Side-chain replacements in a nanobody against a Bacillales group-specific protein

The target, a group-specific protein from Bacillales, had this sequence: MLTINLDEKQIEKMFLDELKKRLEQLERRHTFWDMKELCRQTCMSENNIKEKFFYDPRFPKYKIGGKWYFPAKECEEFLLTWIKEQPRN

The starting binder, a nanobody, had this sequence: DVQLVESGGGVVQPGGSLRLSCVASGYSISEFNIGWYRQAPGKEREKVAHIAWFGFPDYADSAKGRFTISRDESKNTVYLQMNSLRPEDTAAYYCRALYRFSPDEYWGQGTLVTVSS

In silico complex, binder last:
Amino acid sequence: MLTINLDEKQIEKMFLDELKKRLEQLERRHTFWDMKELCRQTCMSENNIKEKFFYDPRFPKYKIGGKWYFPAKECEEFLLTWIKEQPRN
Amino acid sequence: DVQLVESGGGVVQPGGSLRLSCVASGYSISEFNIGWYRQAPGKEREKVAHIAWFGFPDYADSAKGRFTISRDESKNTVYLQMNSLRPEDTAAYYCRALYRFSPDEYWGQGTLVTVSS
């Protein structure tokens, strides 16, 4: 039998913070990425991305107002295809 | 919440090999960028290897050519195969997972690797 001595407001805040965090994660899955987010998603530097796949004609990218945007789902599909084509070490 | 459990550490002679495992629970490893870090006594924690959610690996200079990171999605596990081990590889090795869809990061408890001269 578990006994917990936490303030009810502390428990509620912890739950609501976690729920908000999870909802924000779901919203990110259905948006465009900017270059910073692309780097975060791939764990690659901007230079590495440009060297490897940025200029691949299949890589979905759009320049709007001088800034690059990447549709998240199409980028995921591209990356999963692209990785299969890379040399294995 | 995500839990990471490392295993596979131990004591080996120079030139030996070890395979570290990081078993994840809570989420699929396909939703994370996962890497290995190490910390020797009195030193800062440093990156060893990383594998992106889509399978692209990256290595620190000290690991290139000797260590291989890989993953098995069916077992929800990331591996670090360490070959040609040296005394300077002696450290606690930690698994780090970076969630794709938030700035959240998770750490395992670590597994100790000792390479005796």

Residues are numbered sequentially along each chain, without an antibody numbering scheme. All structures and changes in binding were predicted computationally, and none was confirmed by measurement.

The site was largely helical. From the binder's CDR2, W53, F54 and F56 covered a mostly hydrophobic patch comprising target T42, M44, L79, L80, W82 and I83. Binder N33 in CDR1 and R100 in CDR3 hydrogen-bonded to the backbone of target R40 and Q41, while other CDR3 residues reached target K21, Q25 and R29. Each candidate was made from the best design so far, called the parent, and compared with it.

The predicted effect of F54H/D104E on affinity was strongly detrimental. In the parent, binder F54 had packed against target T42, L79, W82 and I83, while binder D104 formed a salt bridge with target K21 and a hydrogen bond with Q25. The candidate could not be placed reliably. Histidine is probably too polar for that hydrophobic patch, though the longer acid at 104 may have contributed.

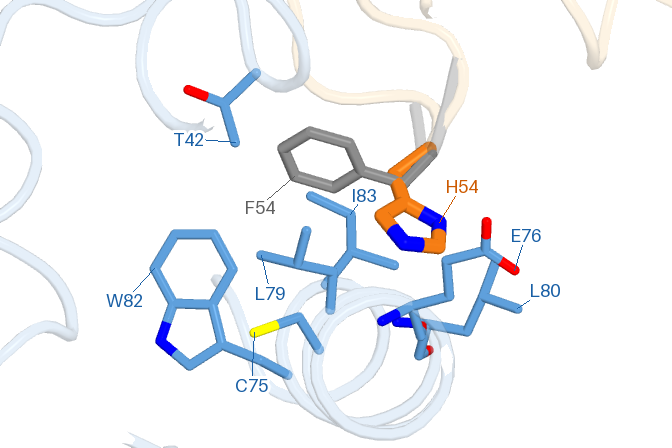
F54H, laid onto the parent's pose near target T42, L79, W82 and I83, with the old side chain gray, the new one orange and target residues blue. In every panel, a dashed line is a polar contact in that particular model; the text follows the consensus of the predictions, so the two can differ.

Y99W/R100D was expected to weaken the complex greatly. Binder Y99 had rested on target Q25, and binder R100 had hydrogen-bonded to target R40 and Q41 and formed a salt bridge with E76. No dependable pose emerged. Aspartate would bring a negative charge toward that glutamate, a plausible penalty that could not be separated from the added bulk at 99.

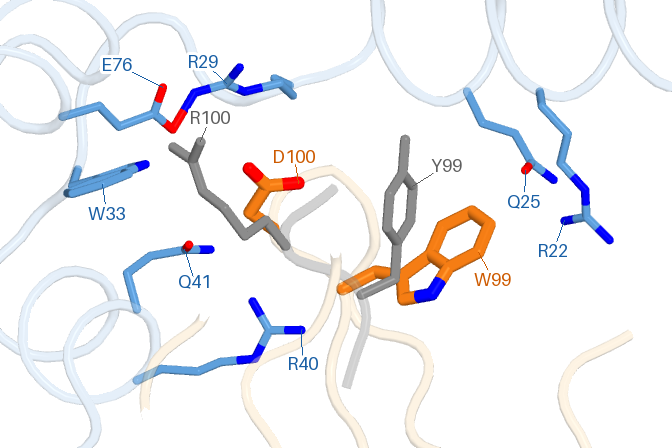
Y99W/R100D with target Q25, R40, Q41 and E76.

With Y27W/S102L, computed affinity fell below the parent's. Binder Y27 in CDR1 had packed against and hydrogen-bonded to target R22, and binder S102 had sat against target Q25 with a backbone hydrogen bond to R40. The new binding mode was uncertain, but both side chains grew and lost a hydroxyl, which may have suited this polar surface poorly.

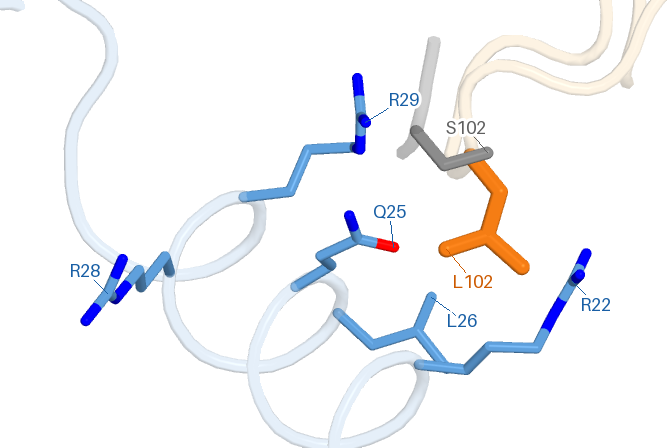
S102L with target R22, Q25 and L26.

Predicted binding improved after D104L/E105S, and this candidate became the parent. Binder L104 gave up the aspartate's salt bridge and hydrogen bond and packed against target Q25 instead. Neither residue at binder position 105 held a steady contact. Nearby, binder Y99 gained packing and a hydrogen bond with target E27, and binder F101 formed a backbone-to-backbone hydrogen bond with target R28. Removing two acids may have let CDR3 settle closer to an acidic stretch of the target.

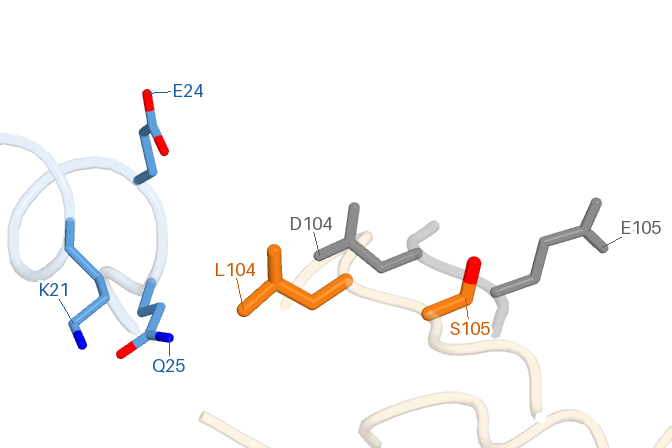
D104L/E105S with target K21, E24 and Q25.

When F54N/F56T was applied, modelled binding went down sharply. Binder F54 had filled the hydrophobic patch, with F56 beside it on target M44, W82 and I83. The candidate had no trustworthy pose, probably because small polar side chains could not replace the nonpolar surface the rings had buried.

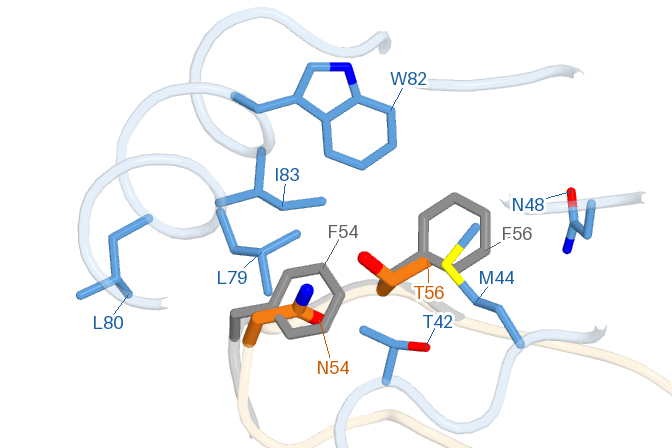
F54N/F56T, laid onto the parent's pose near target T42, M44, L79, W82 and I83.

Introduced into the parent, F54W/P57L produced a large loss in predicted binding. Binder W54 kept the phenylalanine's partners and added target M44, while position 57 had no steady contact before or after. However, the pose shifted, separating binder F56 from target W82 and binder Y99 from target E27. The bigger ring may have displaced the binder, or losing proline may have loosened CDR2.

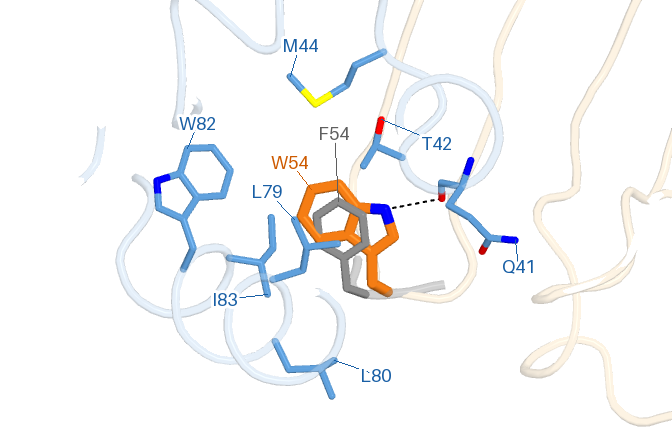
F54W with target T42, M44, L79, W82 and I83.

The computed effect of R100F/Y106A on affinity was severely detrimental, and no reliable pose was found. Phenylalanine could supply neither the salt bridge from binder R100 to target E76 nor its side-chain hydrogen bond to Q41. Binder Y106, at the end of CDR3, had made no steady contact, though it may have supported the loop.

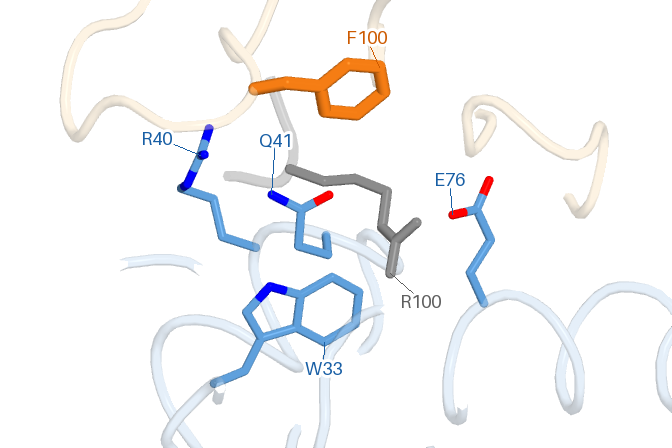
R100F with target R40, Q41 and E76.

F56L/Y99N was expected to weaken the complex. Binder L56 still touched target M44, W82 and I83, though with a smaller side chain. Binder N99 made a backbone hydrogen bond to target R40 but lost the tyrosine's hold on E27, and binder L104 came away from target Q25. Either reduction in size could have been responsible.

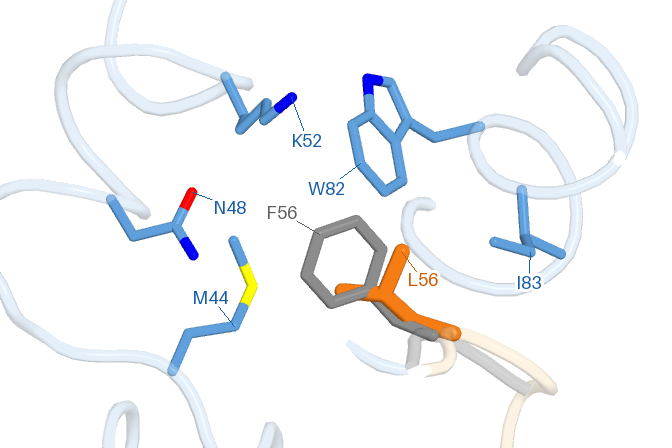
F56L with target M44, W82 and I83.

With Y99F/R100K, predicted affinity dropped far below the parent's, and the pose was unresolved. Both replacements looked conservative, but phenylalanine lacks the hydroxyl with which binder Y99 could bond to target E27. Lysine keeps the charge of binder R100 but lacks the broad guanidinium group that presumably let it engage target Q41 and E76 together.

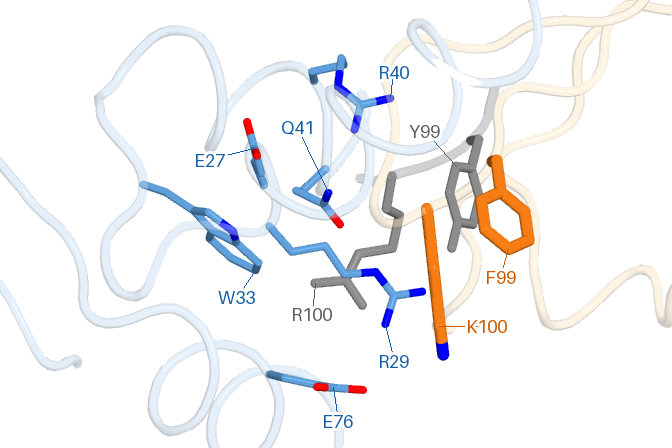
Y99F/R100K with target E27, R40, Q41 and E76.

Modelled binding was greatly reduced after R100Y/F101G. Besides the arginine's salt bridge, the candidate gave up the ring of binder F101, which had lain against target E27 and R29. Glycine could in principle keep the backbone bond to target R28, but it may have made the loop too flexible. With no credible pose, these remained inferences.

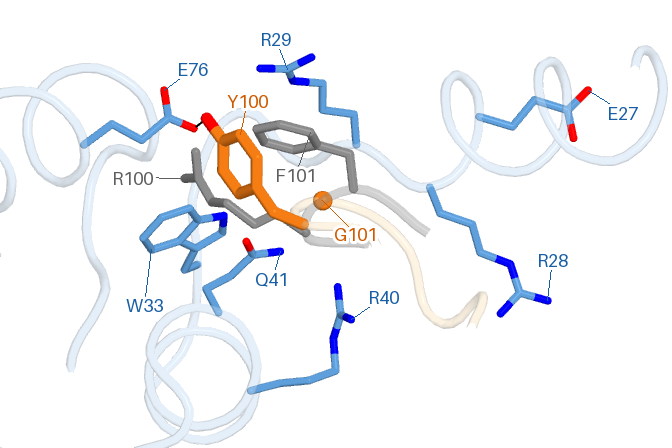
R100Y/F101G with target E27, R28, R29, Q41 and E76.

When F56W/S102G was applied, predicted binding went up, and the candidate became the parent. Binder W56 kept the packing on target M44, W82 and I83 and extended it to K52 and Q86. Binder position 102 only grazed target L26 and R40, whether serine or glycine. The broader ring offered the more visible explanation, although glycine may also have eased the CDR3 turn.

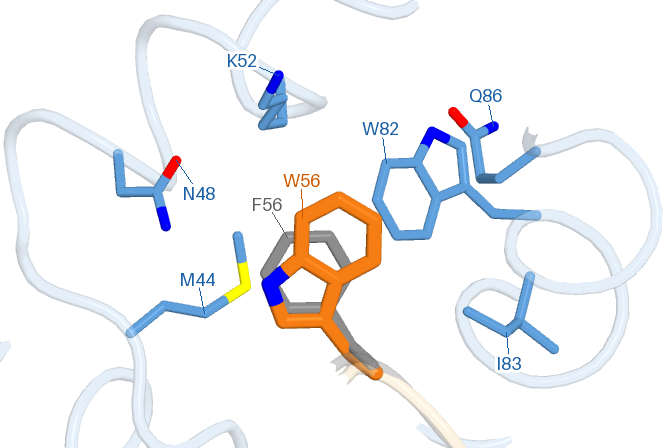
F56W with target M44, K52, W82, I83 and Q86.

Introduced into this parent, F54L/F101D produced a steep loss in computed binding and left the pose in doubt. Leucine kept binder position 54 hydrophobic but may have filled the space among target T42, L79, W82 and I83 less well. Aspartate removed the ring that binder F101 had laid on target R29 and put an acid near target E27.

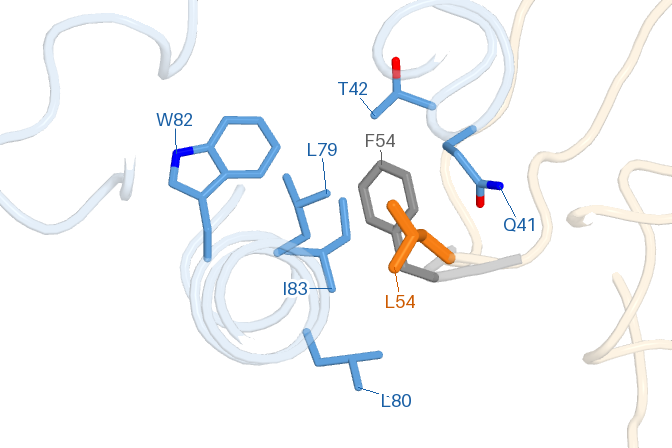
F54L with target T42, L79, W82 and I83.

The predicted effect of Y27D/F101I on affinity was strongly detrimental. Binder Y27 no longer had a steady contact, and aspartate made none. Binder I101 still packed on target R29, but the backbone bond to R28 gave way to one with Q25. New contacts elsewhere, including a salt bridge from binder D1 to target R22, did not compensate. The branched isoleucine may have altered how CDR3 aligned with the target loop.

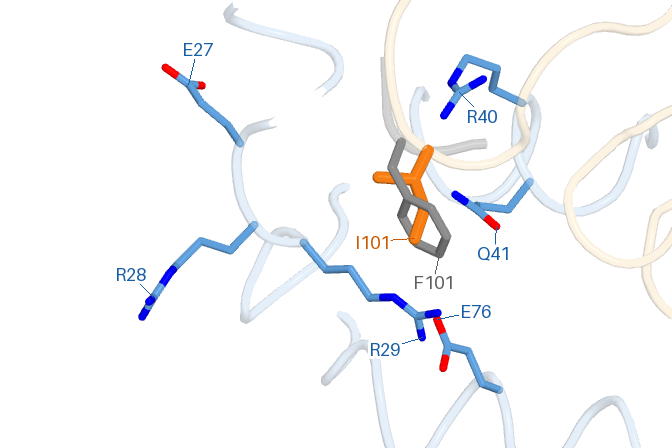
F101I with target E27, R28 and R29.

Y27L/Y106S was expected to weaken the complex substantially. Neither binder position held a steady target contact before or after, so the contacts did not explain the result. The tyrosines may have helped shape the binder's own loops.

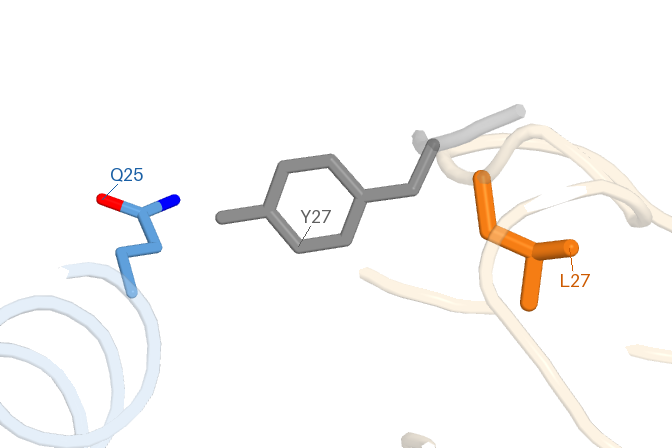
Y27L with target Q25.

With E31F/Y106Q, computed affinity was far below the parent's. Binder E31 in CDR1 had only brushed target R29, and phenylalanine found no steady partner, nor did either residue at binder position 106. Again the contacts explained little, although every candidate that replaced Y106 had fared badly.

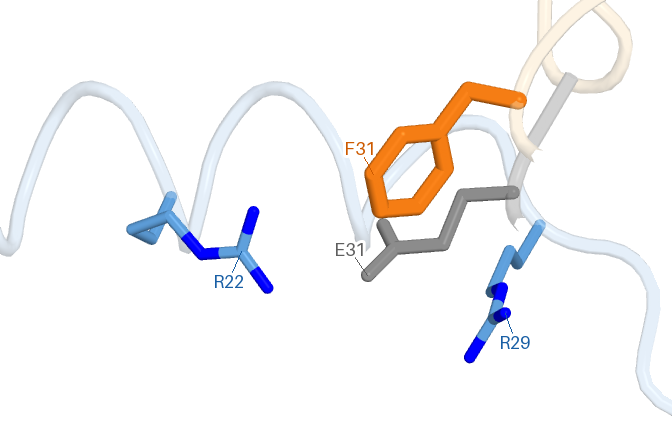
E31F with target R22 and R29.

Predicted binding improved after E31R/L104R, making this candidate the parent. Binder R31 formed a salt bridge with target E27, despite lying close to the like charge of R29. Binder R104 traded the leucine's packing on target Q25 for packing on E24 and a hydrogen bond to its backbone. Long, positive side chains plausibly suited this acidic stretch, though neither replacement was tested alone.

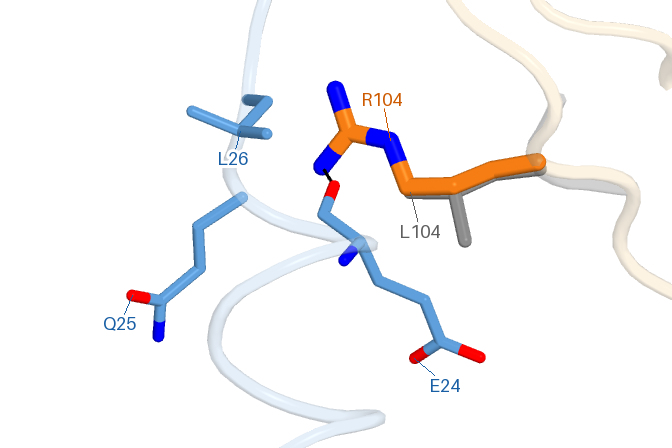
L104R with target E24, Q25 and L26.

When G55F/R104L was applied, modelled binding went down steeply. Binder L104 packed on target L26 and lost the arginine's contacts with E24. In CDR2, binder F55 merely skimmed target I83, as glycine had, while neighboring F54 lost its packing there. Since leucine at 104 had served in earlier parents, a disturbed CDR2 turn was a reasonable suspect, but both replacements may have contributed.

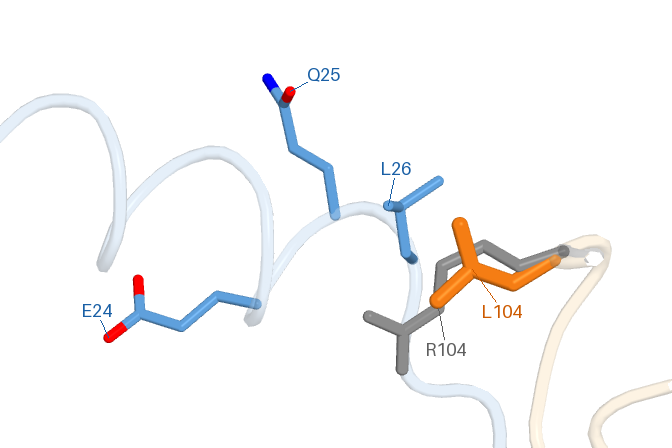
R104L with target E24, Q25 and L26.

The best design overall was the E31R/L104R candidate, which differed from the start by E31R/F56W/S102G/D104R/E105S. It was predicted to bind far better than the starting nanobody, with a confidently modelled interface.

Its sequence was: DVQLVESGGGVVQPGGSLRLSCVASGYSISRFNIGWYRQAPGKEREKVAHIAWFGWPDYADSAKGRFTISRDESKNTVYLQMNSLRPEDTAAYYCRALYRFGPRSYWGQGTLVTVSS

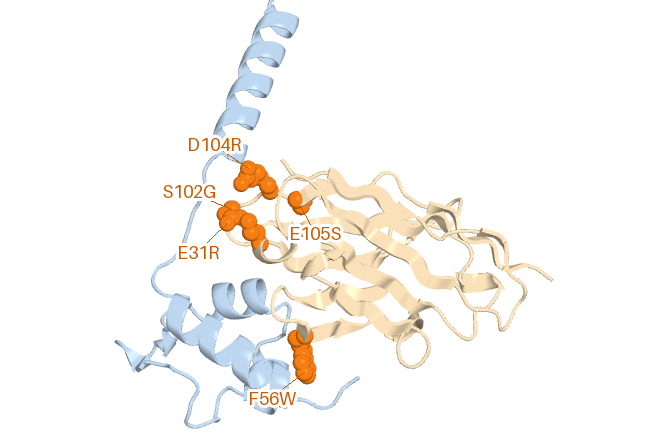
The whole final complex, with the target pale blue, the binder pale orange and side chains that differ from the start as orange spheres.

Against this target, the predictions favored an aromatic CDR2, with binder W53 on target E76 and L80, F54 among target T42, L79, W82 and I83, and tryptophan at 56 reaching toward target K52 and Q86. In the center, the favored designs kept binder N33 and R100 bonded to target R40 and Q41, with the arginine also paired to E76. Along target E24 to R29, they combined binder Y99 and F101 with arginines at 31 and 104, and had small residues at 102 and 105.

Because replacements came in pairs, the warnings apply to single positions only tentatively. The predictions disfavored every tested substitute for binder F54, Y99, R100 or F101, even conservative ones, along with smaller side chains at 56 and bulk at 55 or 102. They also favored leaving binder Y27, P57 and Y106 alone, although none held a steady target contact in the final design.